Tuning a minibinder against a tetratricopeptide repeat protein

The target is a tetratricopeptide repeat protein from uncultured Ruegeria sp.

Target sequence: MAHRLVRNFKLMRVQSLCRKGKYDRARSITRELLSENPFSIGYNMLLADVGLFSGDLCSAKQQYTVTKEMLEKNPPKSKDDEAYYSAYLDFRVLAIECHILGSTLPPWDDFAALLNELDANRMIKRLFQLP

Starting binder sequence: MDRFVQLLKALLRILRYPIRRFKDDDDDDDDDEFEKIYEQMIELLDELEKLLEKMIKSGNPSPEDLKEFLRVLEELFDLLDNNPFFFFFFFFIF

Folding the sequences together gives this model.
């Protein structure tokens, strides 16, 4: 119980630090978590998340890819957990690839103009989780 | 399939999993308020998926369909922004 509560506090602090742009501190805390369980899918995902939010896209993509390989090699017993981790890792790799290649809107007439008219471009950027 | 559509479908799939997993692991706090927020989330996700499938099938959705999609998407982000503690562990990516 106490060990679980300490881990939850650290996870919440990593999120808060990322929101404030304090990525080096967020990374340090995440590495503390990893030192206790280096093969944790969740902690490896979290380390990749910090890299992504700090703008290190190539390194983050590599970490998500390695984490996906770890998941496939040693899947968790829970099928729901496996499905969640797999979907999350695939999404993040896809999002980074869309950013690197230059995301394009679908070929729907006037969609770009409509986004401008409704001031919705920021919402669409947020959908891709792009800085 | 368009990269934008692929990414959107992937995001909508993820959002269903974190909510269920968080609910199953913690059954003791603010259950009525969390359950209300969870039901709102699922309803928005269902509506978004329905609109998305309609737009994909159309190939060139009407401005009305696009506006409705954007409106519902905005409601989803508003729900997430207004409830950060309920989605902390599942939506850390935001």
């Amino acid at each position: 119980m106490a060990h679980r509560l300490v881990r939850n506090f650290k996870l919440m602090r990593v999120q808060s630090l990322c929101r404030k742009g304090k990525y080096d501190r967020a990374r340090s805390i995440t590495r503390e978590l990893l030192s206790e369980n280096p093969f944790s899918i969740g902690y490896n995902m979290l380390l990749a998340d910090v890299g992504l939010f700090s703008g290190d896209l190539c390194s983050a993509k590599q970490q998500y890819t390695v984490t996906k390989e770890m998941l496939e090699k040693n899947p968790p017993k829970s099928k729901d957990d496996e499905a969640y981790y797999s979907a999350y890792l695939d999404f993040r790799v896809l999002a980074i690839e869309c950013h690197i290649l230059g995301s394009t809107l679908p070929p729907w007439d006037d969609f770009a103009a409509l986004l401008n008219e409704l001031d919705a471009n920021r919402m669409i950027k947020r959908l891709f989780q792009l800085p | 399939m368009d990269r934008f559509v692929q990414l959107l479908k992937a995001l909508l799939r993820i959002l269903r999993y974190p909510i269920r997993r968080f609910k199953d692991d913690d059954d003791d706090d603010d259950d009525d308020e969390f359950e209300k927020i969870y039901e709102q989330m699922i309803e928005l996700l269902d509506e978004l998926e329905k609109l998305l499938e309609k737009m994909i099938k159309s190939g060139n959705p009407s401005p009305e369909d696009l506006k409705e999609f954007l409106r519902v998407l905005e409601e989803l982000f508003d729900l997430l922004d207004n409830n950060p503690f309920f989605f902390f562990f599942f939506f850390f990516i935001f």

All structures and binding effects here are model predictions, so experiments might show something different.

Does the Leu7Met/Phe92Arg variant improve predicted binding to the target?

Prediction: Yes, and it becomes the template, the best design so far and the base for further mutations. In the binder's first helix, Met7 keeps leucine's contacts with target Phe91, Leu94, Ala95 and Phe128 and adds Cys98. Loop residue 92 trades target Gln15 and Leu46 for Tyr84. Flexible methionine may fit its hydrophobic patch better, though either mutation could be responsible.

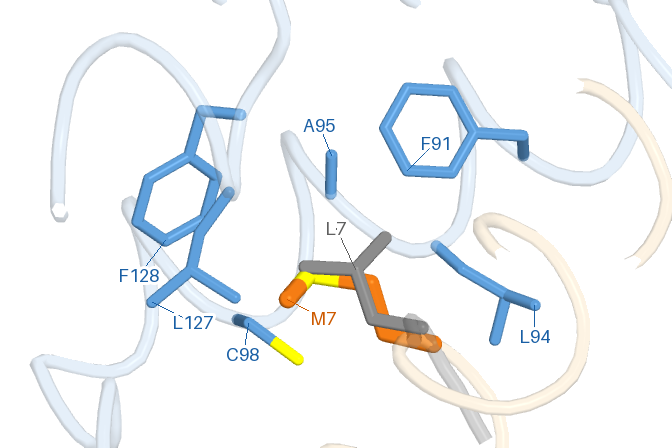
Leu7Met, with the old side chain gray, the new one orange, and target residues including Phe91, Leu94 and Cys98 blue. The close-ups each come from a single predicted structure, whose polar contacts are dashed; a bond that most other predictions lack is treated as absent in the text.

What's the predicted binding verdict on Leu8Val/Pro18Leu?

Prediction: Unfavorable, with weaker binding, so the template stays. Shortened to valine, first-helix residue 8 loses target Trp108 and only grazes Leu127. Loop residue 18 gains target Tyr84, but removing proline may loosen the backbone.

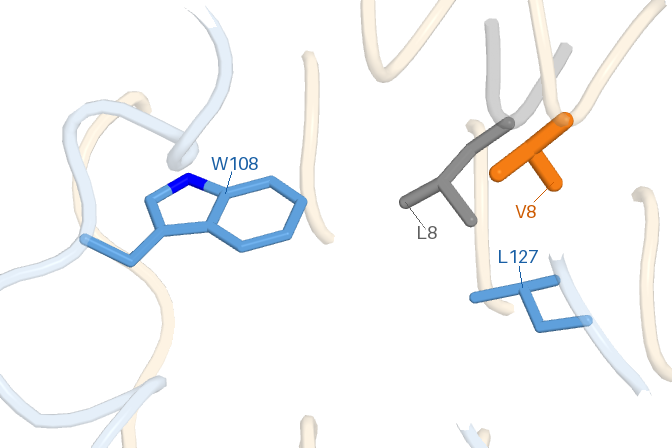
Leu8Val beside target Trp108 and Leu127.

If the binder carried Leu11Phe/Ile93Leu, would its modelled binding get stronger?

Prediction: Yes, it would, and both mutations join the template. First-helix Phe11 meets target Phe91, Leu127 and Gln129 just as leucine does, perhaps filling the space more fully with its ring. Loop residue 93 leaves target Gly42 and just brushes Gln15.

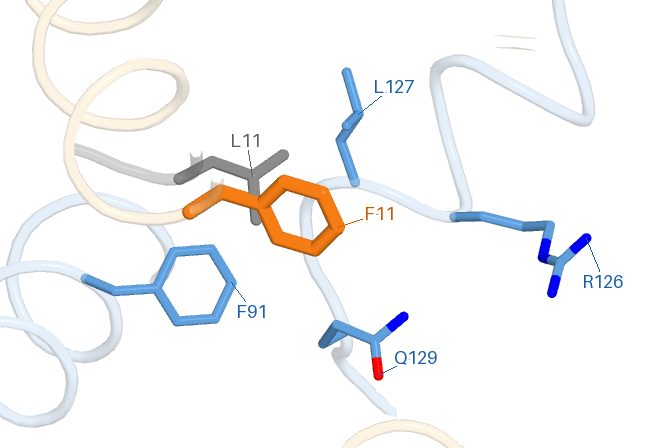
Leu11Phe among target Phe91, Leu127 and Gln129.

In what direction, if any, would Phe89Ser/Leu93Phe move predicted binding?

Prediction: It stays put, as does the template. In the fourth helix, serine gives up only glancing contacts with target Tyr84 and Tyr88, while binder Phe93 settles against that same Tyr88. The changes may be minor or may cancel.

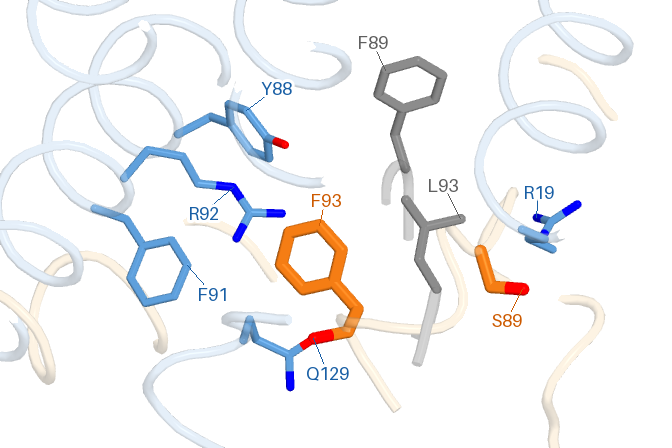
Phe89Ser/Leu93Phe near target Tyr88 and Phe91, with the old binder overlaid on the new pose.

How should Phe34Tyr/Asp81Gln rank against the template in computed binding?

Prediction: Below it. The salt bridge from third-helix Asp81 to target Arg126 becomes a hydrogen bond from neutral glutamine. Binder residue 34 has no steady target contact in either form, so the lost charge pairing is the likelier cause.

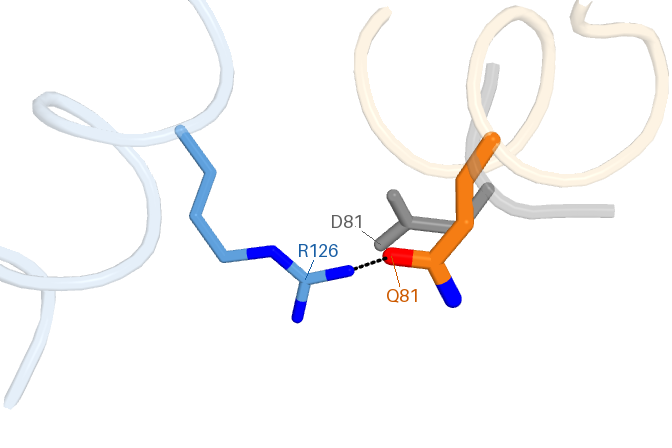
Asp81Gln beside target Arg126.

Is Gln6Arg/Arg92Trp expected to improve binding?

Prediction: Yes, and this variant is the new template. Binder Arg92 has no steady partner in the outgoing template, whereas tryptophan lies against target Leu11, Gly42 and Leu46 and makes a backbone hydrogen bond to Gln15. First-helix residue 6 touches target Leu94 either way. The binder also repositions, bringing its Tyr17 to target Asp81 and its Pro18 to target Asp80. Burying the large ring plausibly helps, but its contribution is not isolated.

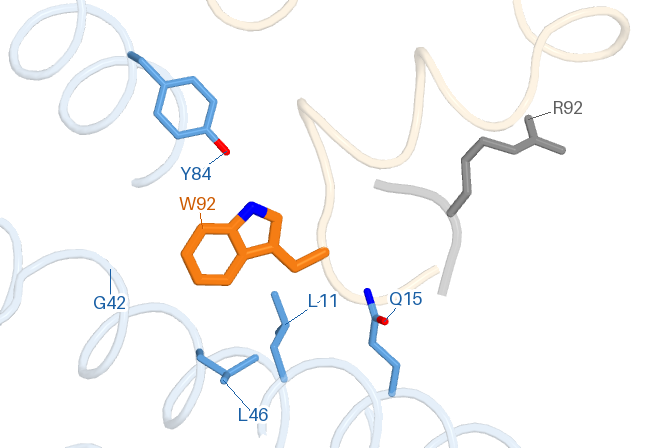
Arg92Trp near target Leu11, Gln15, Gly42 and Leu46, with the old binder overlaid on the new pose.

What's the computed binding verdict on Met55Val/Leu73Val?

Prediction: Unfavorable, with much weaker binding. Second-helix residue 55 still reaches target Trp108, but third-helix residue 73 loses target Met123 and Leu127, and the binder moves. Valine is probably too short here, and its branched shape suits helices less well.

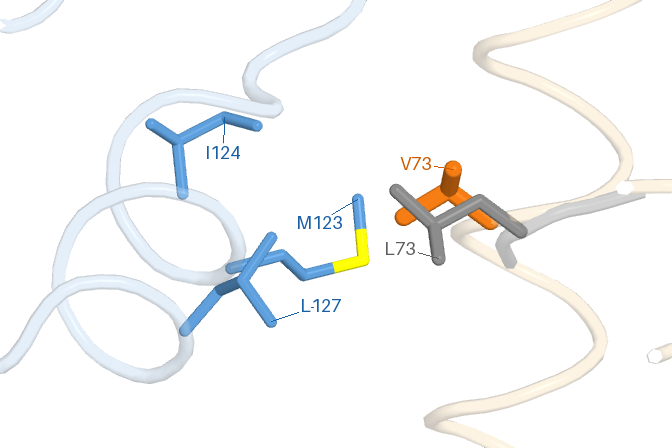
Leu73Val with target Met123, Ile124 and Leu127.

Would Pro61Trp/Glu74Leu make predicted binding stronger?

Prediction: No, it would weaken instead. Third-helix Leu74 keeps target Met123 and adds Leu118 and Ala120, but loop residue 61 loses target Trp108, as does binder Val5 in the altered pose. The added hydrophobic contact apparently cannot make up for that.

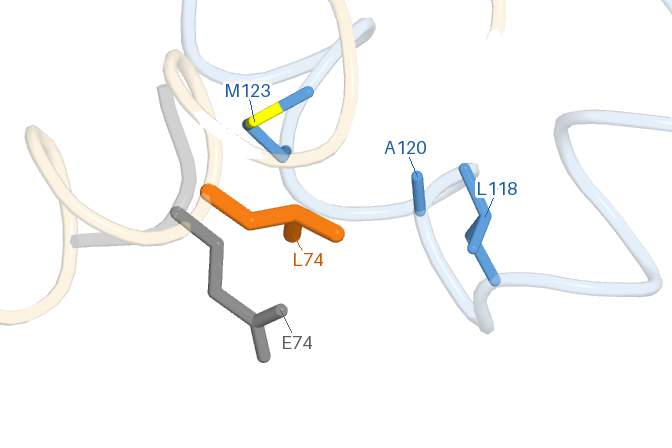
Glu74Leu beside target Leu118, Ala120 and Met123.

Which way, if any, would Val5Tyr/Asp30Gln move modelled binding?

Prediction: Sharply downward. First-helix Val5 rests on target Trp108, while tyrosine, perhaps too bulky for that spot, finds no lasting partner and the binder sits differently. Second-helix residue 30 makes no steady target contact, though an indirect effect is possible.

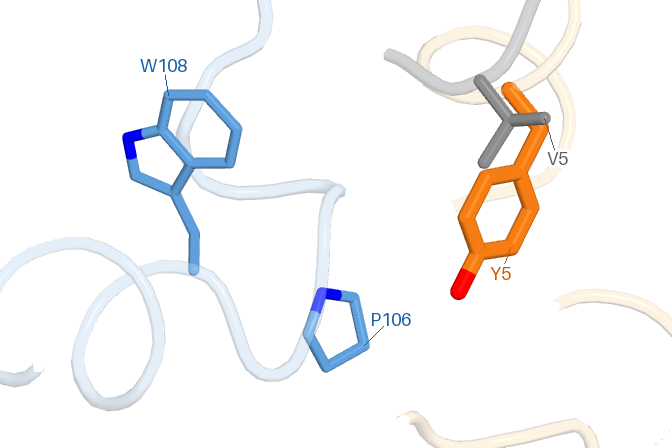
Val5Tyr near target Pro106 and Trp108.

Where does Pro18Ile/Asp30Val rank against the template in predicted binding?

Prediction: Far below it. Binder residue 18 loses target Asp80, and as the binder moves, its Asp2 and Phe4 let go of target Pro106. Neither new side chain engages the target, so the cause may lie in the binder's own shape.

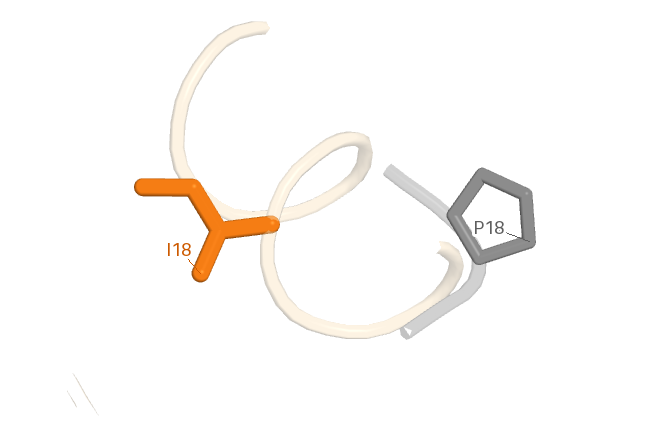
Pro18Ile, with the old binder overlaid on the new pose and no target residue close enough to draw.

Does Pro18Val/Leu70Phe represent an improvement in computed binding?

Prediction: No, a large regression. Third-helix Leu70 nestles among target Phe111, Leu114, Leu115, Met123 and Ile124. Phenylalanine gains target Leu127 but loses Leu114 and Ile124 in a displaced pose, suggesting a poorer fit. Binder Val18 also gives up target Asp80 for a faint touch on Tyr84.

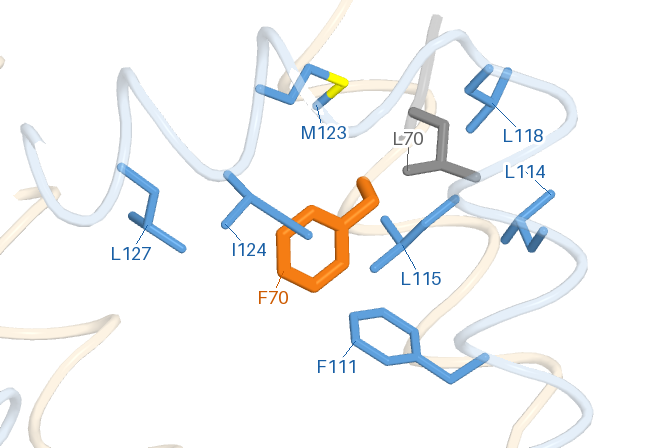
Leu70Phe among target Phe111, Leu114, Met123, Ile124 and Leu127.

What's the modelled binding verdict on Phe89Leu/Phe94Tyr?

Prediction: Indifferent, with no real change, so the template is kept. Binder Leu89 sits more firmly against target Tyr84 and adds a backbone hydrogen bond, while terminal residue 94 loses a marginal contact with target Phe53. Neighboring binder residues swap partners, apparently to no net benefit.

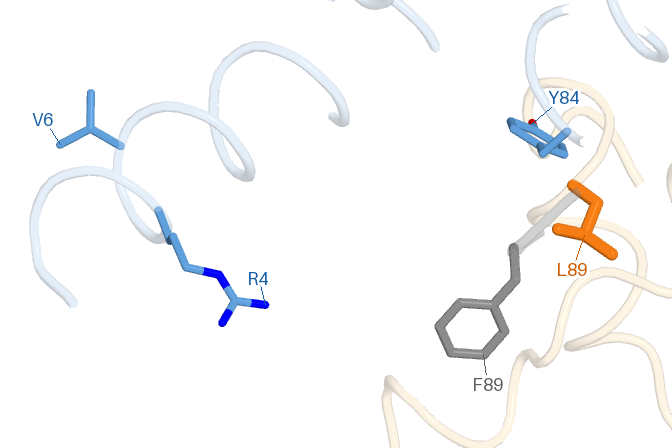
Phe89Leu with target Arg4, Val6 and Tyr84.

If the binder carried Pro18His/Phe77Tyr, would stronger binding be expected?

Prediction: No, it would weaken greatly. Third-helix Tyr77 hydrogen-bonds to the backbone of target Leu127 but loses Met123, and binder His18 leaves target Asp80 to hydrogen-bond with Tyr84. The binder's Phe4 slips off target Ile124 and Phe128, so the new polar bonds may cost more valuable hydrophobic packing.

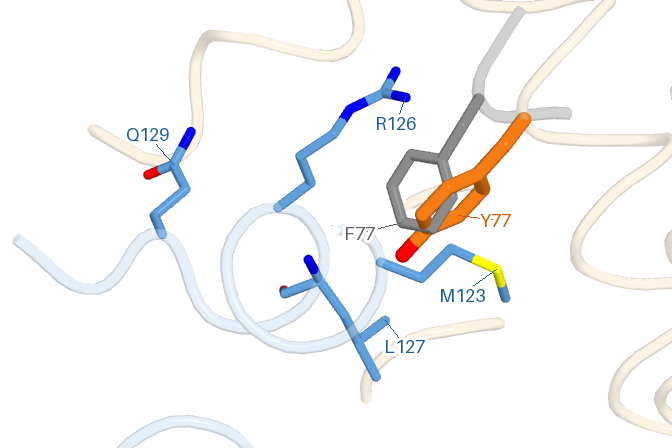
Phe77Tyr beside target Met123, Arg126 and Leu127.

In what direction, if any, would Pro18Lys/Asp30Trp move computed binding?

Prediction: Downward. Binder Lys18 exchanges target Asp80 for Tyr84, Trp30 finds no steady partner, and the binder reorients. Proline's rigidity may be what this loop needs, although it is never replaced alone.

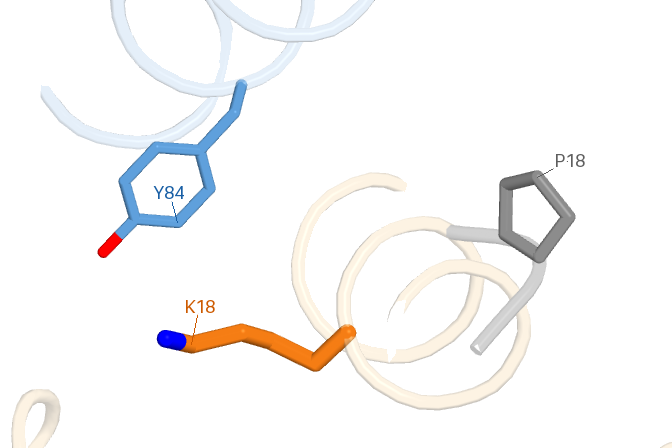
Pro18Lys near target Tyr84, with the old binder overlaid on the new pose.

How should Leu70Phe/Leu73Val rank against the template in predicted binding?

Prediction: Far below it. Binder Phe70 trades target Leu114 for Ala120, and Val73 keeps target Met123 but loses Leu127. Enlarging one side chain while shrinking its neighbor does not seem to reproduce the fit of the leucines.

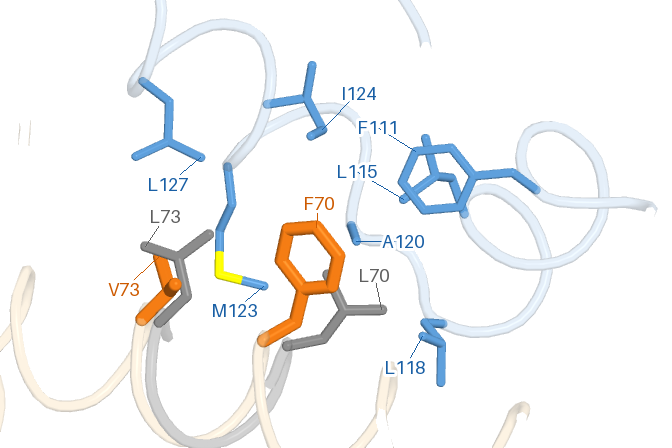
Leu70Phe/Leu73Val with target Phe111, Ala120, Met123 and Leu127.

Does Glu33Asp/Met55Glu improve modelled binding?

Prediction: No, it is a major regression. Binder Met55 lies against target Trp108, which glutamate hardly reaches, and a charged group is probably a poor match for that ring face. Second-helix residue 33 has no steady target contact before or after.

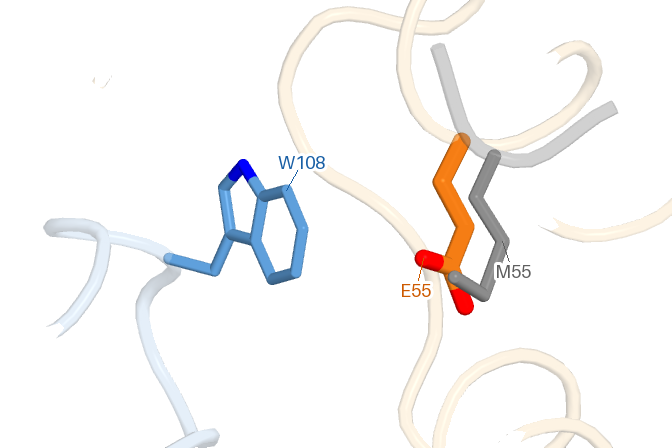
Met55Glu beside target Trp108.

What's the expected binding verdict on Ala10Met/Phe11Val?

Prediction: Unfavorable, with far weaker binding. Both first-helix positions keep target Phe91, with Met10 adding target Asp90 and Val11 adding Phe128, so local contacts do not explain the drop. The binder does move, breaking the salt bridge from its Arg3 to target Glu97.

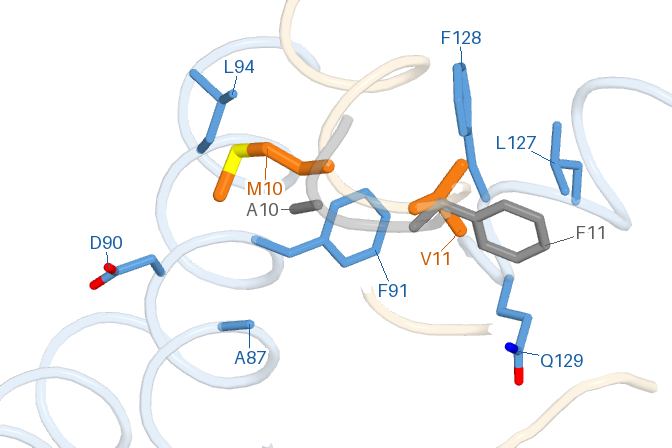
Ala10Met/Phe11Val near target Asp90, Phe91, Leu127 and Phe128.

Would Ile14Ala/Leu70Lys strengthen predicted binding?

Prediction: No, it would weaken severely. First-helix Ala14 loses target Tyr88 and Phe91. In a changed pose, binder Lys70 forms a salt bridge with target Glu117 but abandons Phe111, Leu115, Met123 and Ile124. The charge pair probably cannot repay so much lost hydrophobic burial.

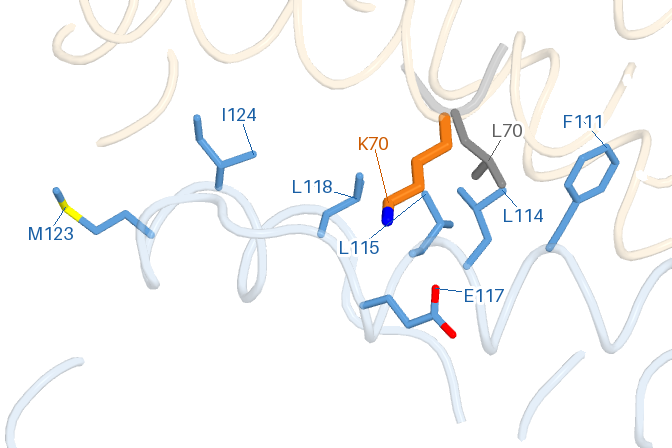
Leu70Lys with target Phe111, Leu114, Glu117 and Met123.

The best design overall carries Gln6Arg/Leu7Met/Leu11Phe/Phe92Trp/Ile93Leu and is predicted to bind far better than the start, with a confidently modelled interface.

Final binder sequence: MDRFVRMLKAFLRILRYPIRRFKDDDDDDDDDEFEKIYEQMIELLDELEKLLEKMIKSGNPSPEDLKEFLRVLEELFDLLDNNPFFFFFFFWLF

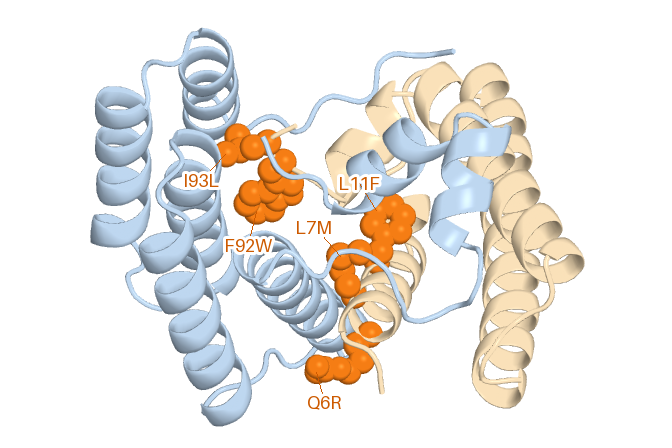
The final complex, with the target pale blue, the binder pale orange, and side chains that differ from the start as orange spheres.

The predictions favor a broad hydrophobic interface with closely matched side chains, though paired mutations make each preference an inference. On the binder's first helix, that means Phe4 against target Pro106 and Phe128, and flexible Met7, small Ala10, aromatic Phe11 and aliphatic Ile14 around target Phe91. Target Trp108 is best served by the binder's nonpolar Val5, Met55, Pro61 and Leu66. On the third helix, leucines at 70 and 73 and phenylalanine at 77 suit the patch around target Met123. In the tail, Trp92 and Leu93 cover the surface around target Leu46, while binder positions 89 and 94 appear more forgiving.

The predictions also favor keeping the binder's Pro18 and its salt bridges, Arg3 to target Glu97 and Asp81 to target Arg126. They disfavor charge at binder positions 55 and 70, bulky rings at 5, 61 and 70, and shorter side chains at 8, 11, 14 and 73. Every variant replacing binder Asp30 also fares worse, so even a residue without target contacts deserves caution. A new hydrogen bond or salt bridge tends not to pay in these models when hydrophobic packing is lost along the way.